Mutating an antibody against an archaeal DUF424 protein

The antibody Fv in this study covered a surface of strands, adjoining loops and a little helix on a DUF424 domain-containing protein from Archaea. Charged side chains lay there beside aromatic and aliphatic ones. Nothing was measured in a laboratory: every structure and every effect on binding was computed.

Target sequence: MPIRMKVYHRGKETLVAAADADLIGKTFREGKLKIEVGKFYEGDVVTEEAFLDHLKLATIGNFVGKETIDAAKRGGYASDDGVLWIGGVPHAQYVLMIG

Starting antibody: VH: EVQLVESGGGLVQPGGSLRLSCAASGFTFSNSYMNWVRQAPGKGLEWVGEISSPGLGSTTHYAESVKGRFTISRDDSKNSLYLQMNSLKTEDTAVYYCARIGPFGPPVKVEGVSGDPWGQGTTVTVSS VL: DIVMTQTPLSLSVTPGQPASISCKSSQSLVLSGGLNFLNWVLQKPGQSPQRLIYEGSNRDSGVPDRFSGSGSGTDFTLKISRVEAEDVGVYYCMQRYELPTFGQGTKLEIK

The two are predicted to dock like this:
């Protein structure tokens, strides 16, 4: 499954938004919760290696989909504790620990 | 249900100190940028300062008008945000709001709930 | 600091008529990737501020579809297609491209 990735810079923040390619353009709901996998995630197709290389520079990671999150876990940027399942789709966030 | 509740406002003389609190509930406080915004009587909104999440080092930034006098802190075990105000001036008189305002919105959204909630405010009056 | 300039500062509108508020920033609010870091906030009389529009054009939860945001870069507009009595209050644009700053506010009243 290809990973789609988009990088955002604001001040000192670098956000890597990434999602499984087949989720782009979809919305997933469970109760009052929803995830919209819109243009925010609609970036370049990247290899796992390129994805993890960008995460080395990220202050925030925002991941949707099993393949993307499994890749983030292999790189140490996500863990099972941080995964939220909504409508059968997992989401996880990475936040750089500076202190 | 998302709530932000400020407390600790009151009357204080110039040169005095006051500590405001904001109790948060209904969202993941530890992943959030938290902010103080104030509104002087009859005036518009003025940003006071922010504190980043603990993961980003709980880094603070302040408006020039309060830098060196105000200190923002957070206690994530209590879901609480604080504003320590020292060397208060009459121009610090305002309603002080606590708000979640980060550089990026939360990726998981809750129906019926704003992505950037604001509290009801607490009033600080600095007067002789 | 990014200066946010609103026009007009005051509006008086007959119920059912449209209203439009302009917000101009001193520098671009667009990140690489196309996000606009411009929000609209409403403060109704006697109430705390509430977000209406985020990222330039997205309505926050519970905001009626008669409210719409548009624009990009430095020029942004909030439109109310048909003003209702409950829409009275002060409207602020604010940017989050860097440390937040607010416009001066636009007071909307019913004529």
């Amino acid at each position: 499954m290809p990973i789609r990735m988009k990088v955002y810079h604001r001040g000192k923040e670098t956000l890597v938004a990434a999602a499984d390619a087949d989720l782009i353009g979809k919305t997933f709901r469970e109760g009052k919760l929803k995830i919209e996998v819109g243009k925010f995630y609609e970036g370049d197709v990247v290899t796992e290696e390129a994805f993890l290389d960008h995460l080395k520079l990220a202050t925030i990671g925002n991941f949707v989909g099993k393949e993307t999150i499994d890749a983030a876990k292999r790189g140490g940027y996500a863990s099972d504790d941080g995964v939220l399942w909504i409508g059968g789709v997992p989401h996880a966030q990475y936040v750089l620990m500076i202190g | 249900e998302v709530q932000l509740v400020e407390s600790g406002g009151g009357l204080v003389q110039p040169g005095g100190s006051l500590r405001l609190s904001c109790a948060a509930s209904g969202f993941t406080f530890s992943n959030s940028y938290m902010n103080w915004v104030r509104q002087a009587p009859g005036k518009g909104l003025e940003w006071v300062g922010e504190i980043s999440s603990p993961g980003l080092g709980s880094t603070t930034h302040y408006a020039e008008s309060v830098k060196g006098r105000f200190t923002i802190s957070r206690d994530d075990s209590k879901n609480s945000l604080y504003l320590q105000m020292n060397s208060l001036k009459t121009e610090d008189t305002a309603v002080y709001y606590c708000a979640r305002i980060g550089p990026f919105g939360p990726p998981v959204k809750v129906e019926g709930v704003s992505g950037d909630p604001w509290g009801q405010g607490t009033t600080v009056t600095v007067s002789s | 600091d990014i200066v946010m300039t609103q026009t007009p500062l005051s509006l008086s509108v007959t119920p059912g008529q449209p209203a439009s508020i302009s917000c101009k920033s001193s520098q671009s609010l667009v990140l690489s990737g196309g996000l606009n870091f411009l929000n609209w906030v409403l403060q109704k009389p006697g109430q705390s501020p509430q977000r209406l529009i985020y990222e330039g054009s997205n309505r926050d939860s519970g905001v009626p579809d008669r409210f719409s945001g548009s624009g990009s870069g430095t020029d942004f507009t909030l439109k109310i297609s048909r003003v209702e009595a409950e829409d009275v209050g002060v409207y602020y644009c604010m940017q989050r491209y860097e440390l937040p700053t607010f416009g001066q506010g636009t007071k909307l009243e019913i004529k």

Numbering runs sequentially along each chain rather than following an antibody scheme. Antibody residues are marked heavy or light, and all others belong to the target. Each step mutated the reference, the best design so far, beginning with the starting antibody.

In step 1, the predicted change in binding for arginine in place of heavy Tyr33, isoleucine in place of heavy Phe104 and glycine in place of light Leu99 was a large decrease. Heavy Tyr33 had hydrogen-bonded to target Glu13, heavy Phe104 had rested against Tyr8, Leu15 and Ile60, and light Leu99 had grazed Arg10. The mutant could not be placed reliably, leaving the cause unresolved.

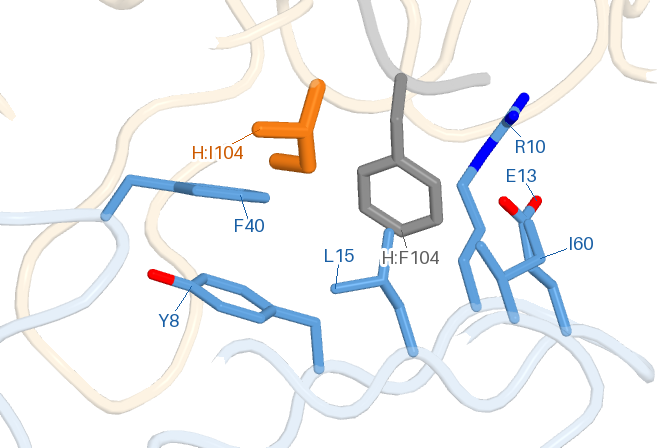
Isoleucine (orange) in place of heavy Phe104 (gray), with target residues including Tyr8, Leu15 and Ile60 in blue. The close-ups each come from a single predicted structure, whose polar contacts are dashed; the text counts only contacts that most of the models share.

In step 2, tryptophan in place of heavy Tyr33, alanine in place of heavy Pro103 and isoleucine in place of light Leu99 produced much weaker predicted binding. The original residues had met target Glu13 and Arg10, with heavy Pro103 of CDR-H3 lying against the arginine. No dependable complex emerged to show what their replacements did.

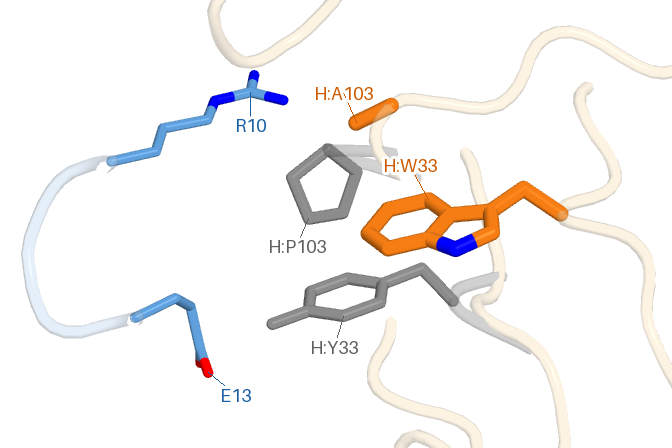
Alanine in place of heavy Pro103 and tryptophan in place of heavy Tyr33, with target Arg10 and Glu13.

In step 3, predicted binding with alanine in place of heavy Gly55 worsened. This CDR-H2 glycine had formed a backbone-to-backbone hydrogen bond with target Ile98. Glycine permits backbone angles that other residues resist, which may have enabled the bond, although the mutant's placement was uncertain.

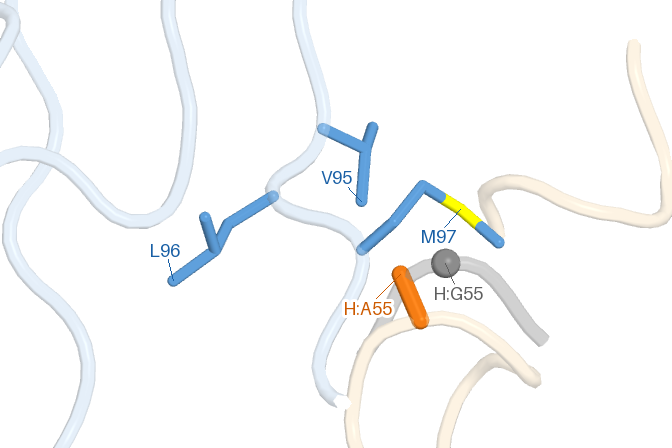
Alanine in place of heavy Gly55, with target Val95, Leu96 and Met97.

In step 4, the computed effect of serine in place of light Leu31 was an increase in binding. In CDR-L1, the leucine had leaned on target His9, whereas serine only brushed Tyr8 and His9, and light Leu35 lost contact with Phe40. The contacts did not explain the gain, though a small polar residue may have suited this spot. This design became the reference.

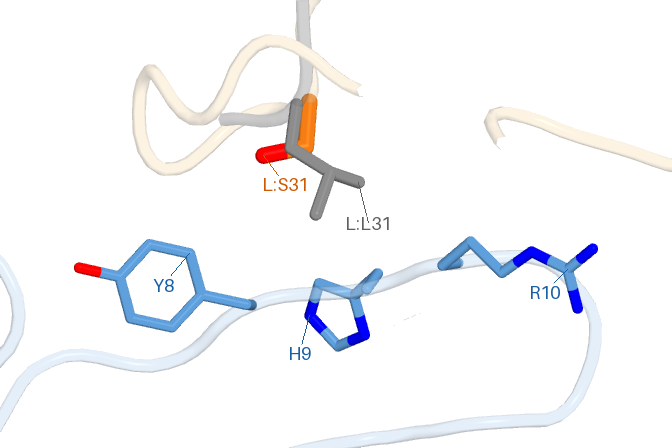
Serine in place of light Leu31, with target Tyr8, His9 and Arg10.

In step 5, aspartate in place of heavy Gly55, tyrosine in place of heavy Phe104 and tyrosine in place of light Arg96 gave much weaker modelled binding. The old residues had supplied the bond to target Ile98, packing around Leu15 and a backbone bond to Arg10, respectively. Without a trustworthy structure, the fate of these contacts was unknown.

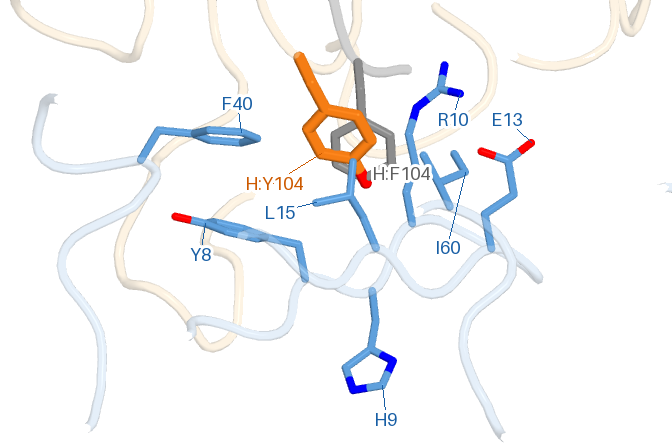
Tyrosine in place of heavy Phe104, with target Tyr8, Arg10, Glu13, Leu15 and Ile60.

In step 6, predicted binding with glutamate in place of heavy Gly55, methionine in place of heavy Leu56 and tryptophan in place of heavy Phe104 declined. The tryptophan kept the old ring's partners and added a hydrogen bond to target Glu13. However, the glutamate traded the Ile98 bond for contact with Val95, and the methionine lost Thr59. One new hydrogen bond apparently could not offset the other changes.

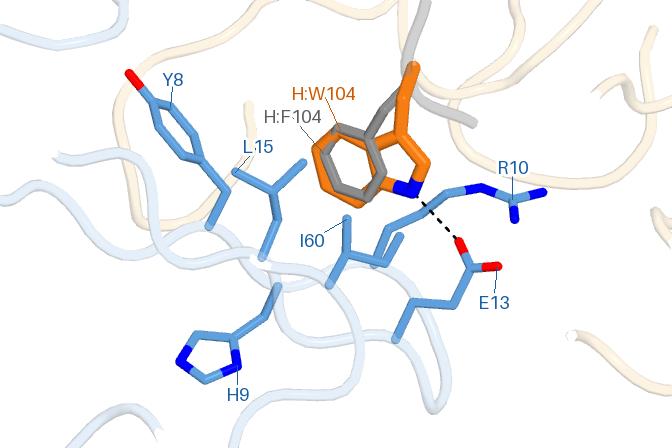
Tryptophan in place of heavy Phe104, with target Tyr8, Arg10, Glu13, Leu15 and Ile60.

In step 7, the predicted change for histidine in place of heavy Tyr33 was a large drop in binding. Both rings at this CDR-H1 position touched and hydrogen-bonded to target Glu13, but heavy Gly55 lost its bond to Ile98. Tyrosine may therefore have helped position the neighbouring loop.

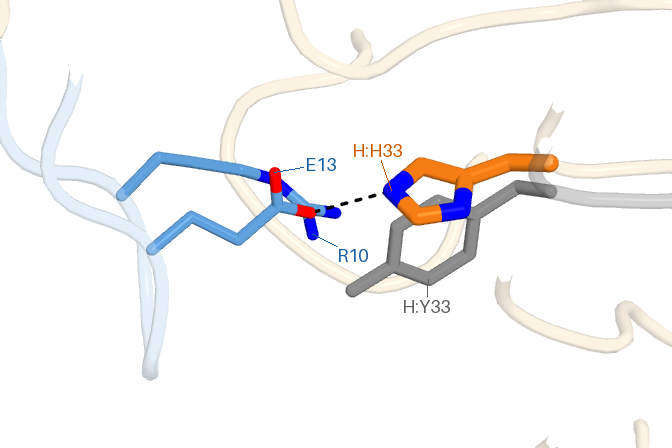
Histidine in place of heavy Tyr33, with target Arg10 and Glu13.

In step 8, aspartates in place of light Ser32 and light Gly34, with asparagine in place of light Arg96, produced tighter predicted binding. Where serine had scarcely reached target His9, light Asp32 hydrogen-bonded to its side chain and backbone and lay against Tyr8. Light Asp34 gained a salt bridge to Lys6, although light Gly33 lost its bond there. Light Asn96 in CDR-L3 kept the backbone bond to Arg10 while removing a positive charge beside it. Better charge matching plausibly helped, but no mutation could be credited alone. All three entered the reference.

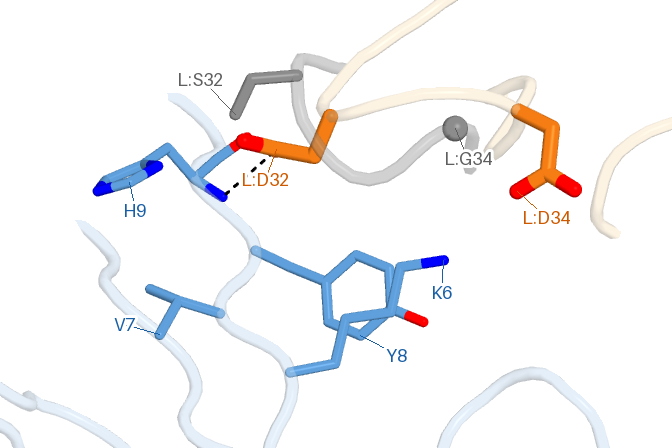
Aspartates in place of light Ser32 and light Gly34, with target Lys6, Tyr8 and His9.

In step 9, modelled binding with threonine in place of heavy Phe104 worsened sharply. The CDR-H3 ring had spanned target Tyr8, Arg10, Leu15 and Ile60, while threonine packed only against Phe40. A short polar side chain probably left this largely hydrophobic patch underfilled.

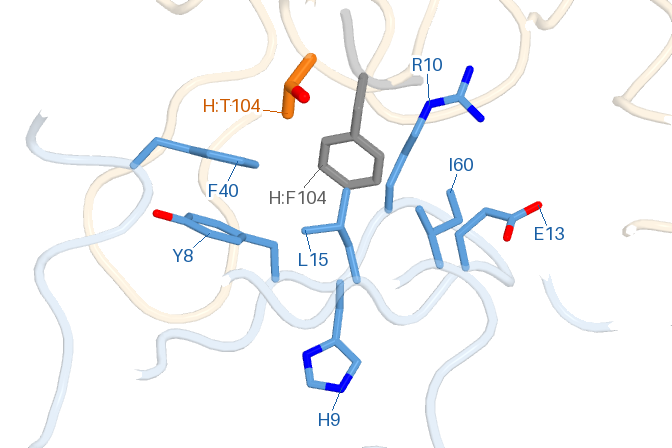
Threonine in place of heavy Phe104, with target Tyr8, Arg10, Leu15, Phe40 and Ile60.

In step 10, the computed effect of aspartate in place of heavy Gly102, serine in place of light Asp32 and tyrosine in place of light Asn96 was a large decrease in binding. Heavy Asp102, like the glycine, found no steady partner, and light Tyr96 kept the Arg10 bond. Light Ser32 bonded to the backbone of target Val7 instead of to His9, a possible cost. New salt bridges elsewhere did not rescue the design.

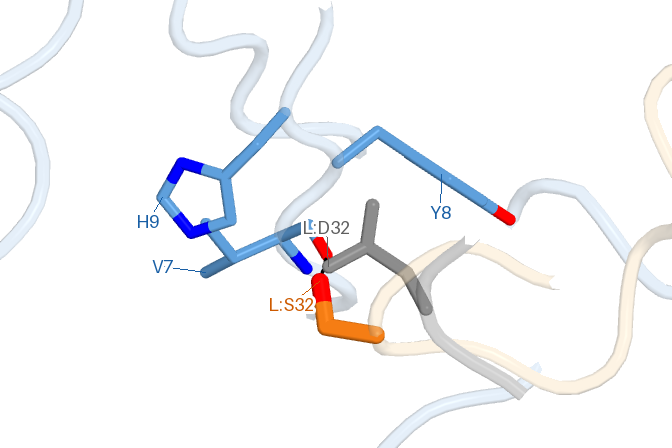
Serine in place of light Asp32, with target Val7, Tyr8 and His9.

In step 11, phenylalanine in place of heavy Leu56, tryptophan in place of heavy Val108 and arginine in place of light Tyr97 yielded far weaker predicted binding. The valine had nestled among target Leu33, Leu84, Ile86 and His91. Tryptophan kept only Leu84 and His91, suggesting it was too bulky. Heavy Phe56 added contact with Lys12, but light Arg97 gave up the backbone bond to Arg10.

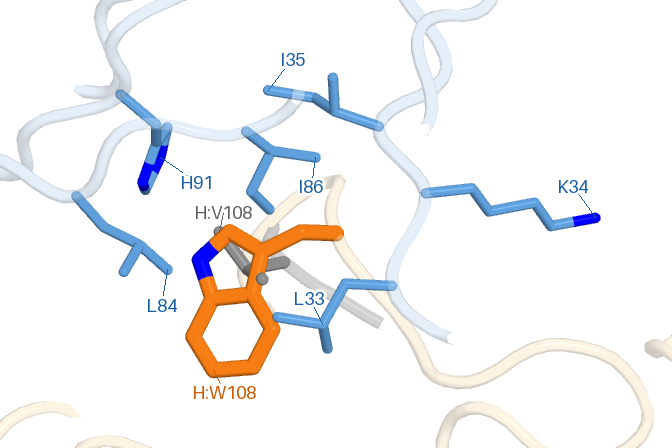
Tryptophan in place of heavy Val108, with target Leu33, Leu84, Ile86 and His91.

In step 12, predicted binding with arginine in place of light Leu35 fell steeply. Arginine retained the leucine's contact with target Tyr8 and added Phe40, while light Asp32 came away from Tyr8. These shifts hardly explained so large a loss, but a charge may have been costly against this aromatic patch.

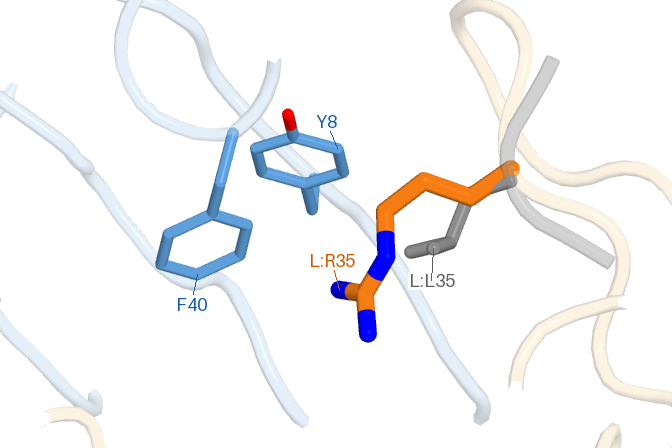
Arginine in place of light Leu35, with target Tyr8 and Phe40.

In step 13, the modelled change for leucine in place of heavy Tyr33, alanine in place of heavy Gly55 and isoleucine in place of heavy Phe104 was a large loss of binding. The hydrogen bonds to target Glu13 and Ile98 disappeared, and isoleucine reached only Leu15 and Phe40. Leucine's side chain cannot hydrogen-bond and isoleucine lacks a broad ring, so several losses probably combined.

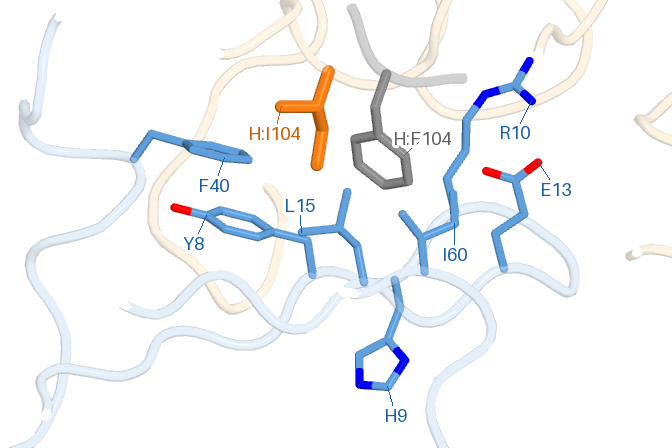
Isoleucine in place of heavy Phe104, with target Tyr8, Arg10, Leu15, Phe40 and Ile60.

In step 14, leucine in place of light Asn96 left predicted binding about the same. The bond to target Arg10 survived, presumably because it came from the antibody's backbone. Light Asp32 lost its Tyr8 packing and its bond to the His9 backbone at no evident cost, a warning against blaming those contacts in other steps. The reference kept asparagine.

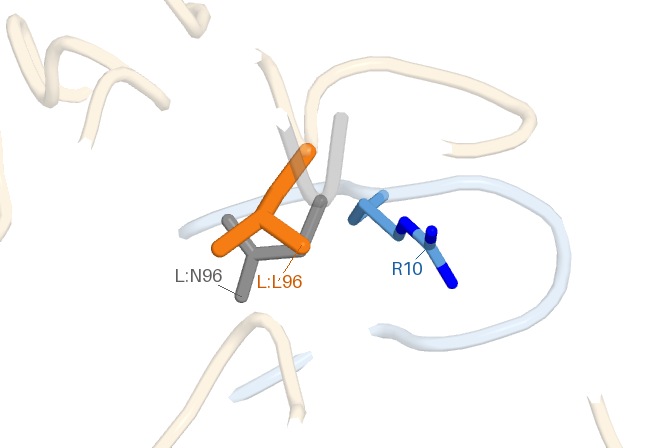
Leucine in place of light Asn96, with target Arg10.

In step 15, computed binding with serine in place of heavy Gly55, leucine in place of heavy Pro103 and tryptophan in place of heavy Val108 worsened greatly. Leucine still met target Arg10, but serine lost the Ile98 bond and tryptophan lost Leu33 and His91. Larger residues again seemed to fit poorly at heavy positions 55 and 108.

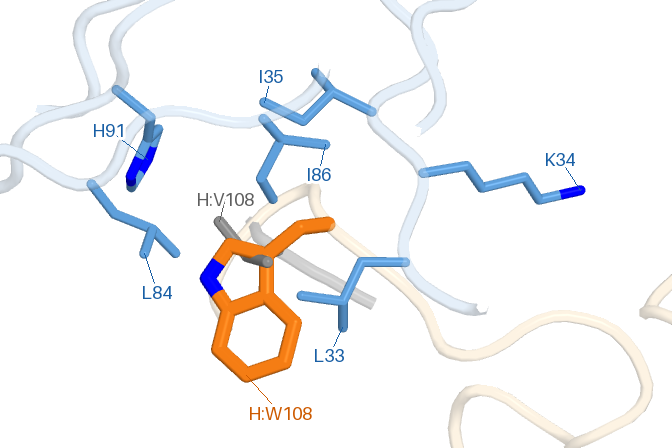
Tryptophan in place of heavy Val108, with target Leu33, Leu84, Ile86 and His91.

In step 16, the predicted effect of phenylalanine in place of light Asp32 was a decrease in binding. The ring lay against target His9 but made none of the aspartate's hydrogen bonds, suggesting that this histidine was better served by a polar partner.

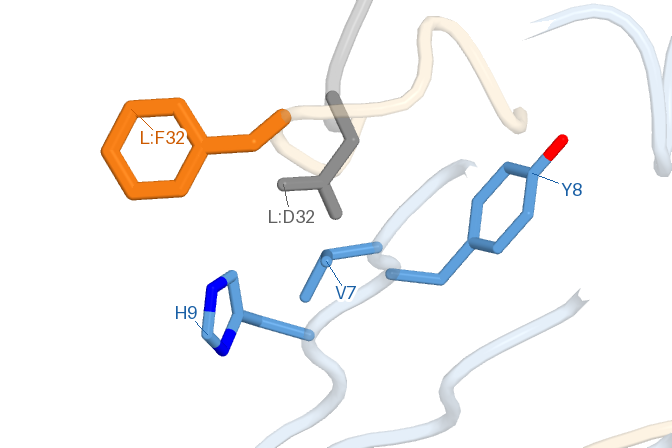
Phenylalanine in place of light Asp32, with target Val7, Tyr8 and His9.

In step 17, arginine in place of heavy Ser53 produced tighter predicted binding. The CDR-H2 serine had made no lasting contact. Arginine formed a salt bridge with target Glu13, hydrogen-bonded to the backbones of Thr59 and Leu96, and rested on Val95. Its length probably carried a positive, hydrogen-donating group across a gap that serine could not span. This design became the reference.

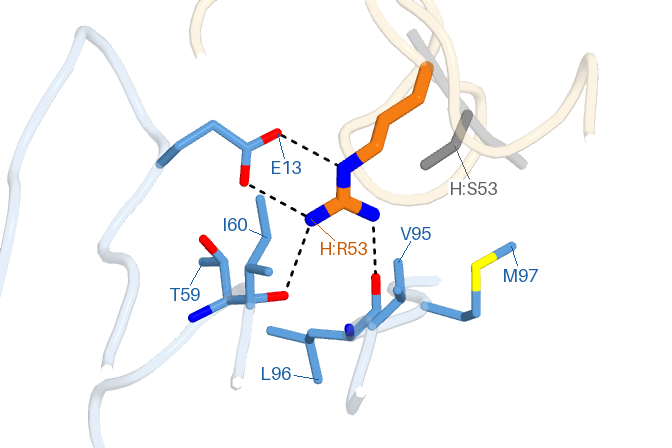
Arginine in place of heavy Ser53, with target Glu13, Thr59, Val95 and Leu96.

In step 18, modelled binding with leucines in place of heavy Pro107 and heavy Val108, and tyrosine in place of heavy Lys109, deteriorated sharply. Tyrosine preserved the backbone pairing with target Lys34. Heavy Leu107 exchanged His91 for Phe40, however, and heavy Leu108 left all the valine's partners for Ile35. Even modest extra bulk may have unseated this part of CDR-H3.

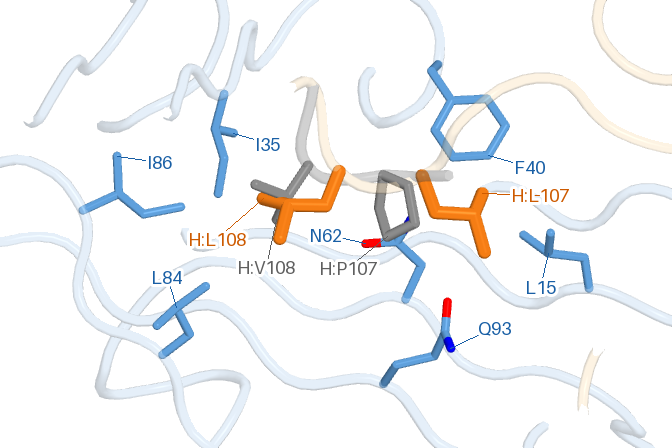
Leucines in place of heavy Pro107 and heavy Val108, with target Ile35, Phe40, Asn62, Leu84 and Ile86.

The best design overall came from step 17 and was predicted to bind far better than the starting antibody. It carried heavy Arg53 together with light Ser31, light Asp32, light Asp34 and light Asn96.

Final antibody: VH: EVQLVESGGGLVQPGGSLRLSCAASGFTFSNSYMNWVRQAPGKGLEWVGEISRPGLGSTTHYAESVKGRFTISRDDSKNSLYLQMNSLKTEDTAVYYCARIGPFGPPVKVEGVSGDPWGQGTTVTVSS VL: DIVMTQTPLSLSVTPGQPASISCKSSQSLVSDGDLNFLNWVLQKPGQSPQRLIYEGSNRDSGVPDRFSGSGSGTDFTLKISRVEAEDVGVYYCMQNYELPTFGQGTKLEIK

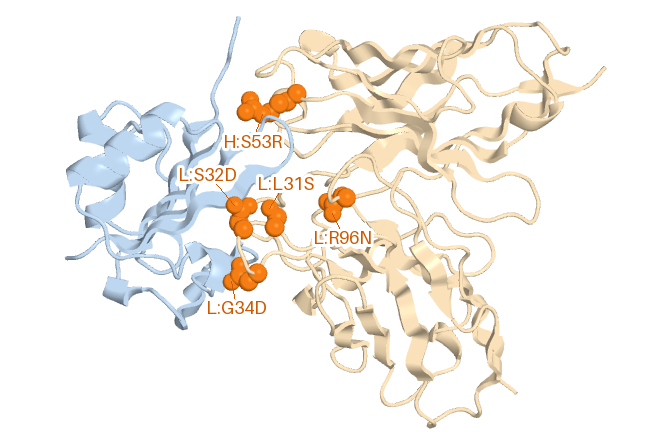
The whole final complex, with the target pale blue, the antibody pale orange and side chains that differ from the start as orange spheres.

Against this target, the predictions favored a closely fitted CDR-H3: phenylalanine at heavy 104 against Tyr8, Arg10 and Leu15 and, judging from combined mutations only, a compact proline and valine at heavy 107 and 108 near His91. They favored tyrosine at heavy 33 and a long, positive side chain at heavy 53 around Glu13, with glycine at heavy 55 for backbone pairing with Ile98.

On the light chain, they favored a small polar residue at 31, leucine at 35 against Tyr8 and, as a group, aspartates at 32 and 34 facing His9 and Lys6 with an uncharged residue at 96 beside Arg10. They argued against replacing heavy Tyr33 or heavy Phe104, adding a side chain at heavy 55, enlarging heavy 108, or putting phenylalanine at light 32 or arginine at light 35.